# An antibody Fv against the sheet and tail of ThiS

The surface covered by this antibody Fv lies on the thiamine biosynthesis protein ThiS from an unclassified Elusimicrobiota bacterium. It is a hydrophobic patch of β-sheet, bordered by glutamates and arginines and leading into a glycine-rich C-terminal tail.

Target sequence: MKVKIILNGKPDEASERTTLSDLLAEKKIEVKKIACELNGTIVRRADYLKTQIKDGDQIEILQMIGGG

Starting design: VH: QVQLVQSGAEVKKPGSSVKVSCKASGGNSPILALSWVRQAPGQGLEWMGGINFLEETINYAQKFQGRVTITADESTSTAYMELSSLRSEDTAVYYCARVEFIRGGLYLRRTGAMDIWGQGTTVTVSS VL: QSALTQPASVSASPGQSITISCTGTSSDIGRNYGVSWYQQHPGKAPKLLIFDDSKRPSGVSHRFSGSKSGNTASLTISGLQAEDEADYYCSSMTSSGKVVFGTGTKVTVL

Predicted complex (target, then binder):
Amino acid sequence: MKVKIILNGKPDEASERTTLSDLLAEKKIEVKKIACELNGTIVRRADYLKTQIKDGDQIEILQMIGGG
Amino acid sequence: QVQLVQSGAEVKKPGSSVKVSCKASGGNSPILALSWVRQAPGQGLEWMGGINFLEETINYAQKFQGRVTITADESTSTAYMELSSLRSEDTAVYYCARVEFIRGGLYLRRTGAMDIWGQGTTVTVSS
Amino acid sequence: QSALTQPASVSASPGQSITISCTGTSSDIGRNYGVSWYQQHPGKAPKLLIFDDSKRPSGVSHRFSGSKSGNTASLTISGLQAEDEADYYCSSMTSSGKVVFGTGTKVTVL
């Protein structure tokens, strides 16, 4: 069963029980220089594995910039 | 609404260690990075190091490399700074502070500014 | 990791304007990572006044303004008031993500 999401402003789908970590892997997104915003809140990288994607979720993949 | 609450004052002997805690409470979003800053009596602010929860990195000022250890327990929203081999010149107020991040369109940037500060923890090192 | 240079003290009468300089190098202020300014009253934690060279957080008076040119940043306090008597620190970030503070400036309101 699939859930409907909005990814970077565009309709998309994920399988039921997909984590944020799974979604990034499926989209082949390298996590090293990005941050994820889920429904307006930045998710720490340590929480990707335990963050379940739900129907109607709005997800934005942001480029992290700045040295360091 | 976010508050950083630090552990209480400490009196330590030279050669020992101190571990100061910084607990985040209140607020709608997780803290993305913290810095530790100290201030000796009558002196200026001195950055000791920081932890970035987004990149999972820890950075230390060169002066403190090898003596300072920054850790965090995410289950309790608490960060720690441990300073070892204490000397009298380590007598200071120790602060934790939240590092500011700004979103601009598709980008998230660390400004380097510290916008919320703990109340400070006085550490006195005396024989 | 040399501290940024600030004047040790500045004084003026109420209603006057003052400017505090903060001078570093091409490795910190000159690398465009944004300069921050902090106000600290005795016994209190620092309070952020300016970030990104010239931006004010919500709730900070428009009497505080910041600028930067080359390796020097400036904080201007216009319409000086008694509560502005405090210590002021600048800070900058290096390319390695380390932070450096200025030496601090005591502002006295006469």

All structures and outcomes here come from a predictive model rather than measurement, and real binding may differ. Binder residues carry H: or L: for the heavy or light chain, target residues have no prefix, and numbering is sequential along each chain.

In the starting design, CDR-H3 pairs its backbone with Q63 and I65, while H:R103 forms salt bridges with E37 and E60. CDR-H1 and CDR-H2 cover I42, R44, R45 and M64. Each candidate is made from, and compared with, the best design so far, called the parent sequence.

## H:N28Y/H:Y107S/H:R109L

The candidate H:N28Y/H:Y107S/H:R109L ranks worse than the starting design. Originally, H:Y107 lies against Q63 and I65, H:R109 also meets I65, and H:N28 grazes T41. Lost cover over I65 is a possible cause, but the candidate cannot be placed reliably on the target.

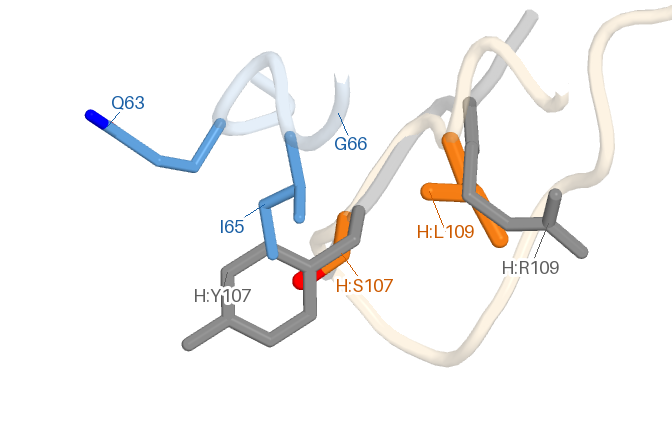
H:Y107S/H:R109L near Q63, I65 and G66, with old side chains gray, new ones orange and target residues blue. Only one of the repeated predictions is pictured each time, with dashes for its possible hydrogen bonds; the text counts only contacts that most of the models share.

## H:E55Y

On its own, H:E55Y ranks worse. Tyrosine keeps the contact with M64, but the hydrogen bond from this position's backbone to R45 disappears, and framework residue H:E74 no longer rests against R44. These losses apparently outweigh new contacts of H:F101 with M64 and of H:L108 with I42 and M64.

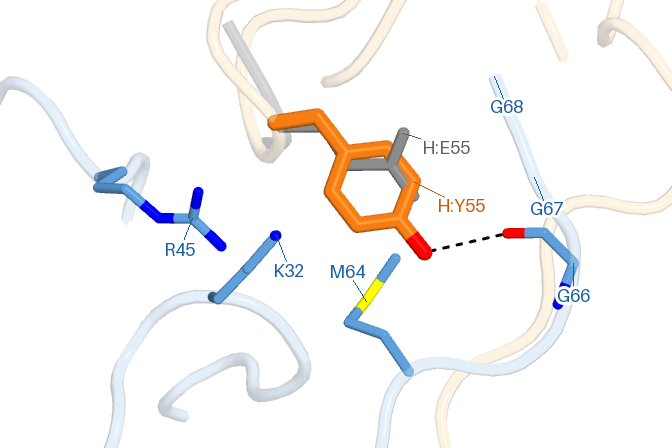
H:E55Y with K32, R45, M64 and G66 to G68.

## H:P30F/H:E55F/L:M93L

H:P30F/H:E55F/L:M93L ranks about level with the parent sequence, which is retained. H:F55 gives up the bond to R45 but spreads over K32, K33, M64 and G68. H:F30 only brushes R44, where proline sat closely, and H:I31 and H:F53 lose their contacts with that arginine. Position L:93 stays at the fringe of the tail. Gains around M64 seem to offset losses around the arginines.

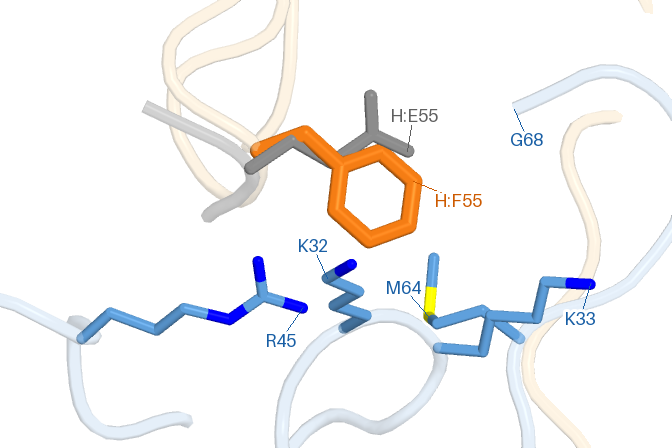
H:E55F among K32, K33, R45, M64 and G68.

## L:S95Q

L:S95Q leaves the ranking essentially unchanged and is not kept. Neither serine nor glutamine touches the target consistently from this CDR-L3 position, and a new contact between L:Y33 and G67 brings no evident benefit.

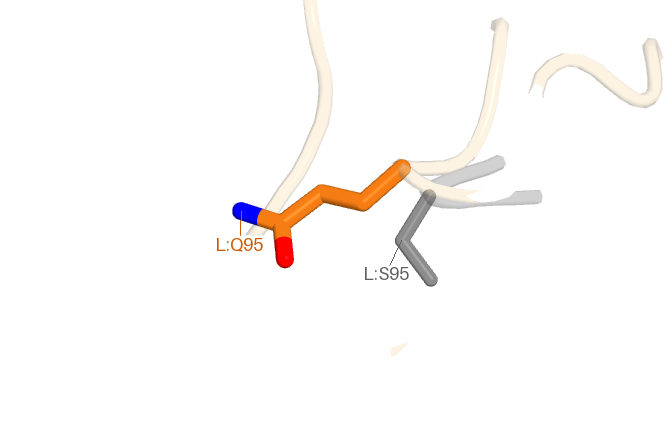
L:S95Q, with no target residue close enough to draw.

## H:R103P/H:R110L/L:S96I

With H:R103P/H:R110L/L:S96I, the design ranks far worse. Proline cannot reproduce the salt bridges from H:R103 to E37 and E60, and it restricts the loop backbone. H:R110 only skims I65 and L:S96 has no lasting contact, so suspicion falls on the proline, although no dependable model of the complex is available to confirm it.

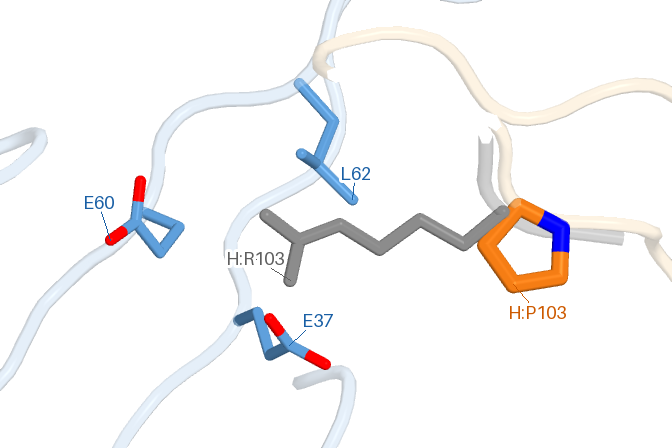
H:R103P opposite E37, E60 and L62.

## H:F53Y/H:L106R

The pair H:F53Y/H:L106R ranks better and becomes the parent sequence. H:Y53 lies against R44 as phenylalanine did. H:R106 preserves the backbone pairing with Q63, while its longer, charged side chain forms a salt bridge with E60 and reaches N8, hydrogen-bonding to its backbone. A cation plausibly suits this acidic edge, but neither mutation is tested alone. Elsewhere, H:E55 loses its backbone hydrogen bond to R45.

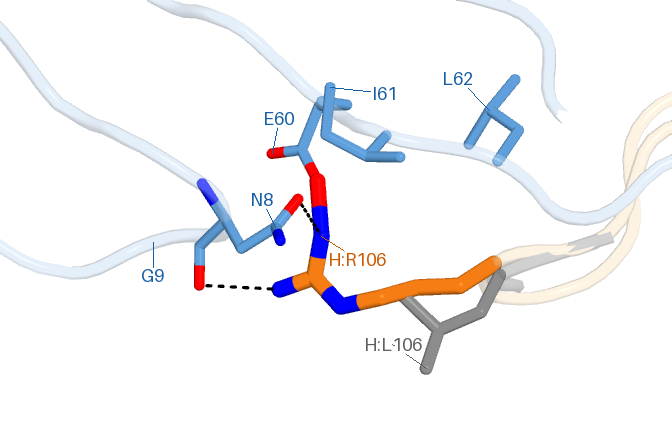
H:L106R beside N8, E60 and L62.

## H:L54I/H:R110D/L:G34S

H:L54I/H:R110D/L:G34S ranks better, and all three mutations are carried forward. H:I54 retains leucine's contacts with R45 and M64 and adds A35 and I42, suggesting that its branching fits the hydrophobic patch more closely. H:D110 exchanges arginine's hold on G68 for backbone pairing with I65 and G67. Position L:34 has no persistent contact before or after.

Nearby, H:Y53 pairs its backbone with R45, H:F101 meets M64 and H:P30 meets T41, while H:R103 lets go of E60. The gain may reflect both closer packing and extended backbone pairing, and it belongs to the set as a whole.

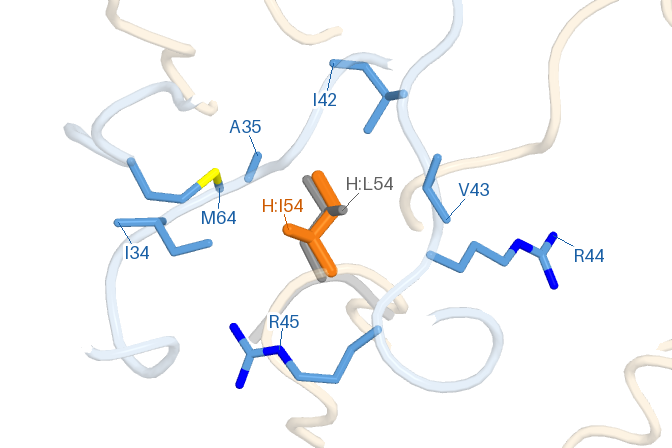
H:L54I with A35, I42, R45 and M64.

## H:P30N/H:Y107Q

The ranking hardly moves with H:P30N/H:Y107Q, so the parent sequence stands. H:N30 loses proline's contact with T41, and H:Q107 keeps I65 but leaves Q63. New contacts elsewhere may compensate, including H:R109 against G68 and a hydrogen bond from L:S34 to the G67 backbone.

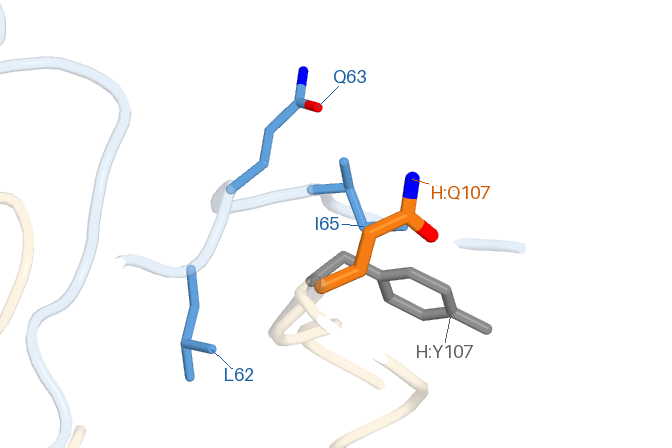
H:Y107Q alongside L62, Q63 and I65.

## H:R103T/H:R106K

Replacing two CDR-H3 arginines, H:R103T/H:R106K, gives a candidate that ranks worse. Short, neutral H:T103 loses the salt bridge with E37 and scarcely reaches L62. H:K106 still pairs with E60 and Q63 but no longer engages N8. Either loss could contribute, though the chemical change is greater at H:103.

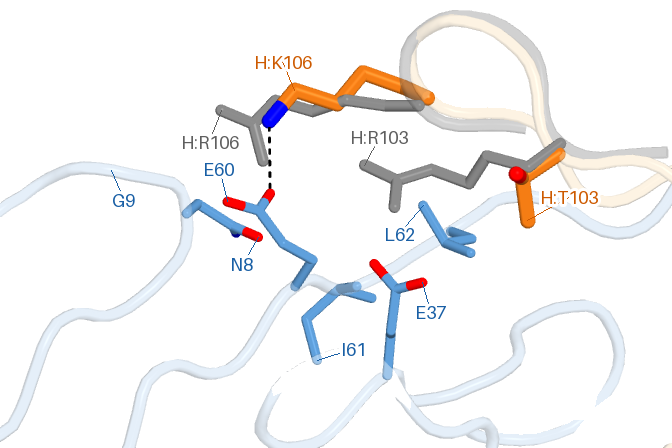
H:R103T/H:R106K with N8, E37, E60 and L62.

## H:R106Y/H:L108F

H:R106Y/H:L108F ranks far worse. H:Y106 lies against N8, E60 and L62 but cannot form arginine's salt bridge. H:F108 keeps leucine's contacts with I42, L62 and M64 and adds A35. Further away, H:Y53 loses its backbone pairing with R45 and H:P30 leaves T41. The rings may displace the neighboring loops, but the contacts do not fully explain so large a drop.

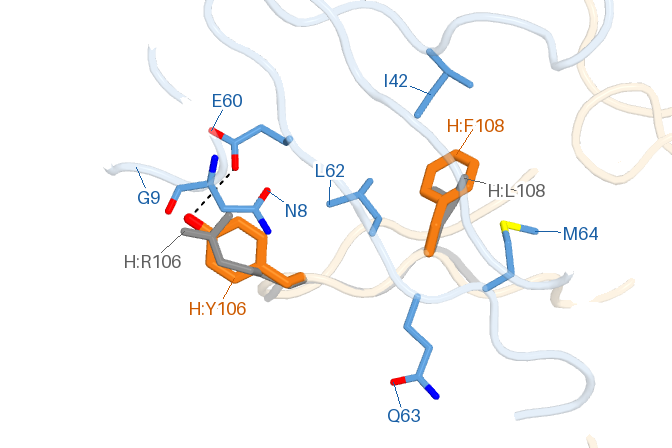
H:R106Y/H:L108F with N8, I42, E60, L62 and M64.

## H:L32V/H:Y107W/H:L108Y

The combination H:L32V/H:Y107W/H:L108Y ranks worse. H:V32 still touches I42, H:W107 still covers Q63 and I65, and H:Y108 adds a hydrogen bond to E37 to leucine's contacts. H:E55 gains a salt bridge with K33, while H:P30 leaves T41. With so little lost, the cause is unclear; a large ring with a polar tip may fit the hydrophobic patch poorly.

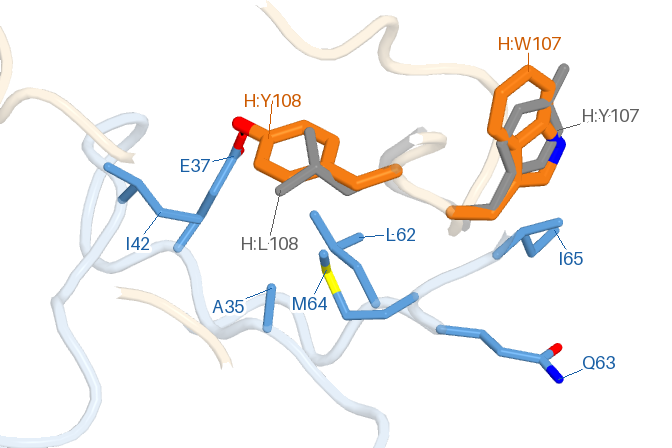
H:Y107W/H:L108Y with E37, I42 and L62 to I65.

## H:E56R/H:R106N/H:R109K

H:E56R/H:R106N/H:R109K ranks on a par with the parent sequence and is not adopted. H:R56 remains against R45 despite the charge reversal, and H:K109 touches G68 as well as I65. H:N106 retains only the backbone pairing with Q63. Arginine's contacts with N8 and E60 therefore appear dispensable, unless the other mutations make up for them.

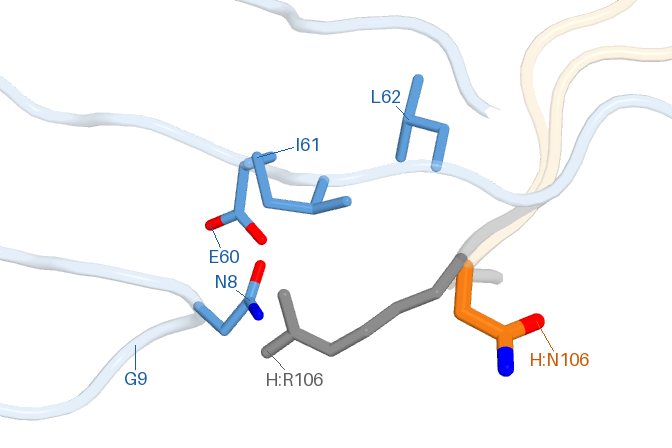
H:R106N near N8, E60 and L62.

## L:R31K

No appreciable change in rank follows L:R31K, and the parent sequence stays. The swap preserves positive charge at a CDR-L1 position where neither residue settles against the target.

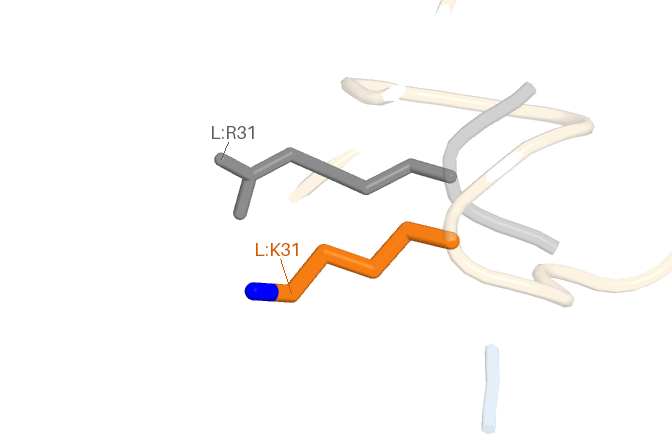
L:R31K, with no target residue within drawing range.

## H:F101I/H:Y107R/H:R109K

The candidate H:F101I/H:Y107R/H:R109K ranks worse. H:I101 loses the contact that phenylalanine makes with M64, and H:R107 only skirts Q63 and I65, where tyrosine lies closely. H:K109 maintains its contact with I65, so reduced nonpolar cover from the other two positions is the likelier explanation.

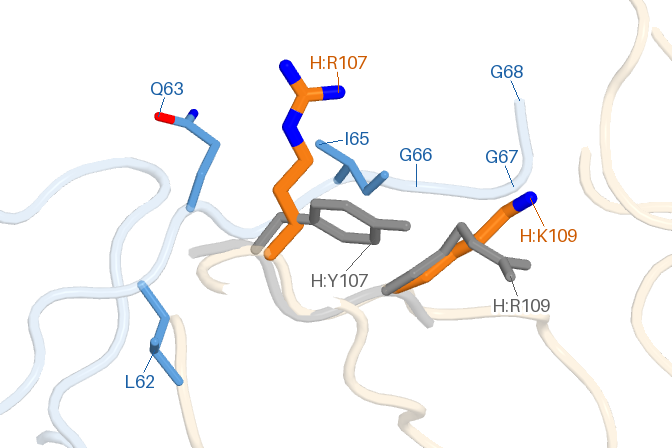
H:Y107R/H:R109K along Q63, I65 and G66 to G68.

## H:L32Y/H:R103S/L:M93F

Together, H:L32Y/H:R103S/L:M93F rank far worse. In the parent sequence, H:L32 meets I42, H:R103 engages E37 and L62, and L:M93 touches G67. Serine removes the charge facing E37, and either new ring might crowd its site. These remain inferences because the candidate's placement is uncertain.

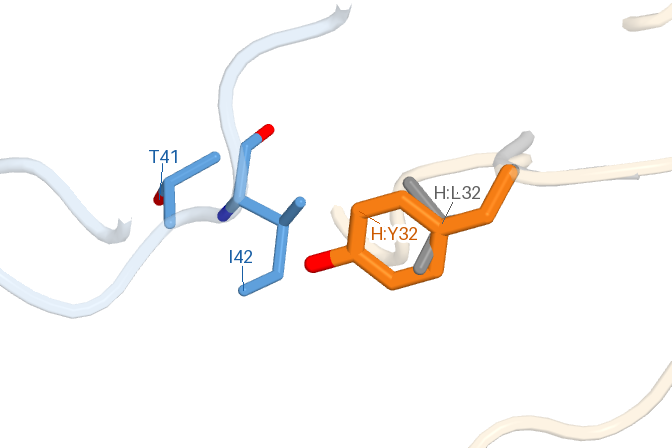
H:L32Y near T41 and I42, with the variant laid onto the pose of the parent sequence.

## H:E55Y

Introduced into the current parent sequence, H:E55Y ranks better and is kept. Glutamate here contacts only M64. Tyrosine holds that contact, extends over G67 and G68, and hydrogen-bonds to the G66 backbone, although H:I54 leaves I42. Glycines expose their backbone, offering a ring a flat surface.

The same mutation ranks worse in the starting design, where it costs a hydrogen bond to R45 and does not engage the tail. That bond is now already absent, and the intervening mutations may have brought the tail within reach.

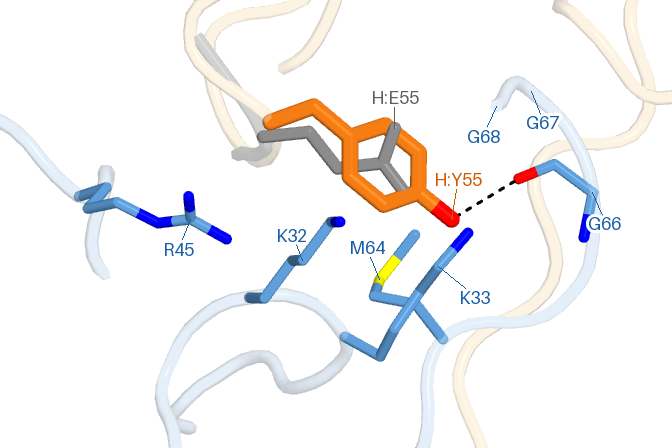
H:E55Y with K32, K33, R45, M64 and G66 to G68.

## H:Y107I/H:R109K

H:Y107I/H:R109K ranks about the same and is not carried forward. Both new side chains rest on I65, though isoleucine lacks tyrosine's contact with Q63. As with glutamine at H:107, a ring seems unnecessary when a reasonably large side chain still covers I65.

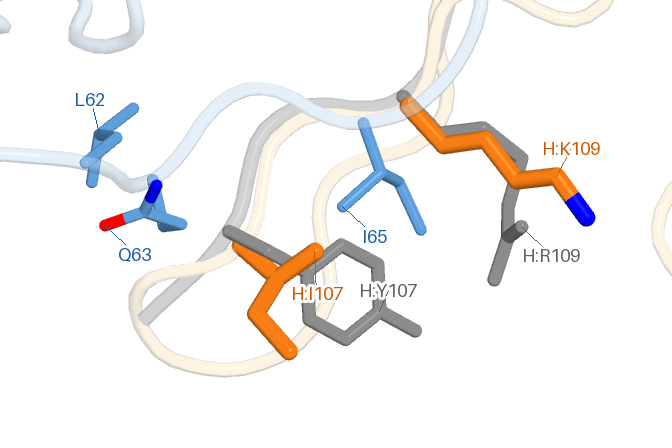
H:Y107I/H:R109K beside L62, Q63 and I65.

## H:Y107A/H:L108V

With the smaller side chains of H:Y107A/H:L108V, the design ranks worse. H:A107 touches I65 but loses Q63. H:V108 keeps the backbone pairing and still meets I42, L62 and M64. The partners change little, so the cost may lie in burying less nonpolar surface at either position.

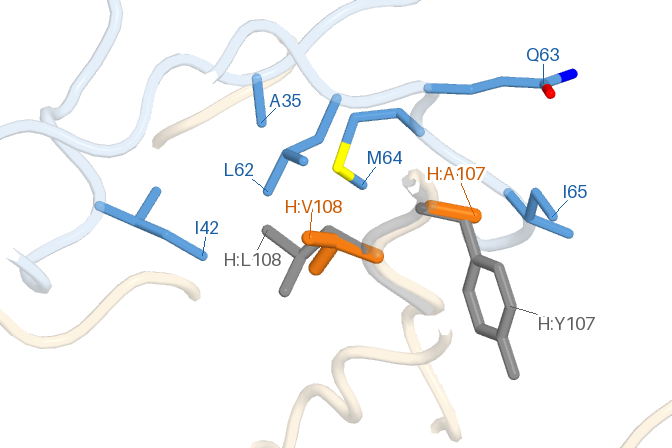
H:Y107A/H:L108V with A35, I42 and L62 to I65.

## The resulting design

The best design carries H:F53Y/H:L54I/H:E55Y/H:L106R/H:R110D/L:G34S. It ranks far better than the starting design, and its interface is predicted with confidence.

Final sequence: VH: QVQLVQSGAEVKKPGSSVKVSCKASGGNSPILALSWVRQAPGQGLEWMGGINYIYETINYAQKFQGRVTITADESTSTAYMELSSLRSEDTAVYYCARVEFIRGGRYLRDTGAMDIWGQGTTVTVSS VL: QSALTQPASVSASPGQSITISCTGTSSDIGRNYSVSWYQQHPGKAPKLLIFDDSKRPSGVSHRFSGSKSGNTASLTISGLQAEDEADYYCSSMTSSGKVVFGTGTKVTVL

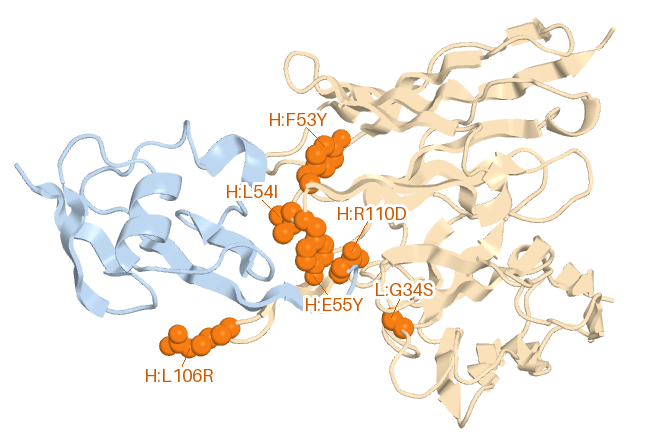
The whole final complex, with the target pale blue, the binder pale orange and side chains that differ from the start as orange spheres.

## What this surface asks of a binder

The predictions favor a CDR-H3 that pairs its backbone with Q63 and I65 through H:106, H:108 and H:110, and sets leucine at H:108 against I42, L62 and M64. They also favor arginine at H:103, facing E37. Every candidate replacing either side chain ranks worse or far worse, though always alongside other mutations. Arginine at H:106 is less clearly needed, since only its backbone pairing persists in the final model.

Around this core, the preferred design covers M64 with hydrophobic H:I54 and H:F101, I42 with H:L32, and I65 with a substantial uncharged residue at H:107. Backbone groups of CDR-H1 and CDR-H2 hydrogen-bond to R44 and R45, and aromatic H:Y53 lies against R44. Tyrosine at H:55 is favored where it can reach the glycine tail.

The predictions argue against removing the charge opposite E37, putting an aromatic ring at H:108, or thinning the nonpolar cover of L62 to I65. Isolated light-chain mutations away from the target are expected to change little.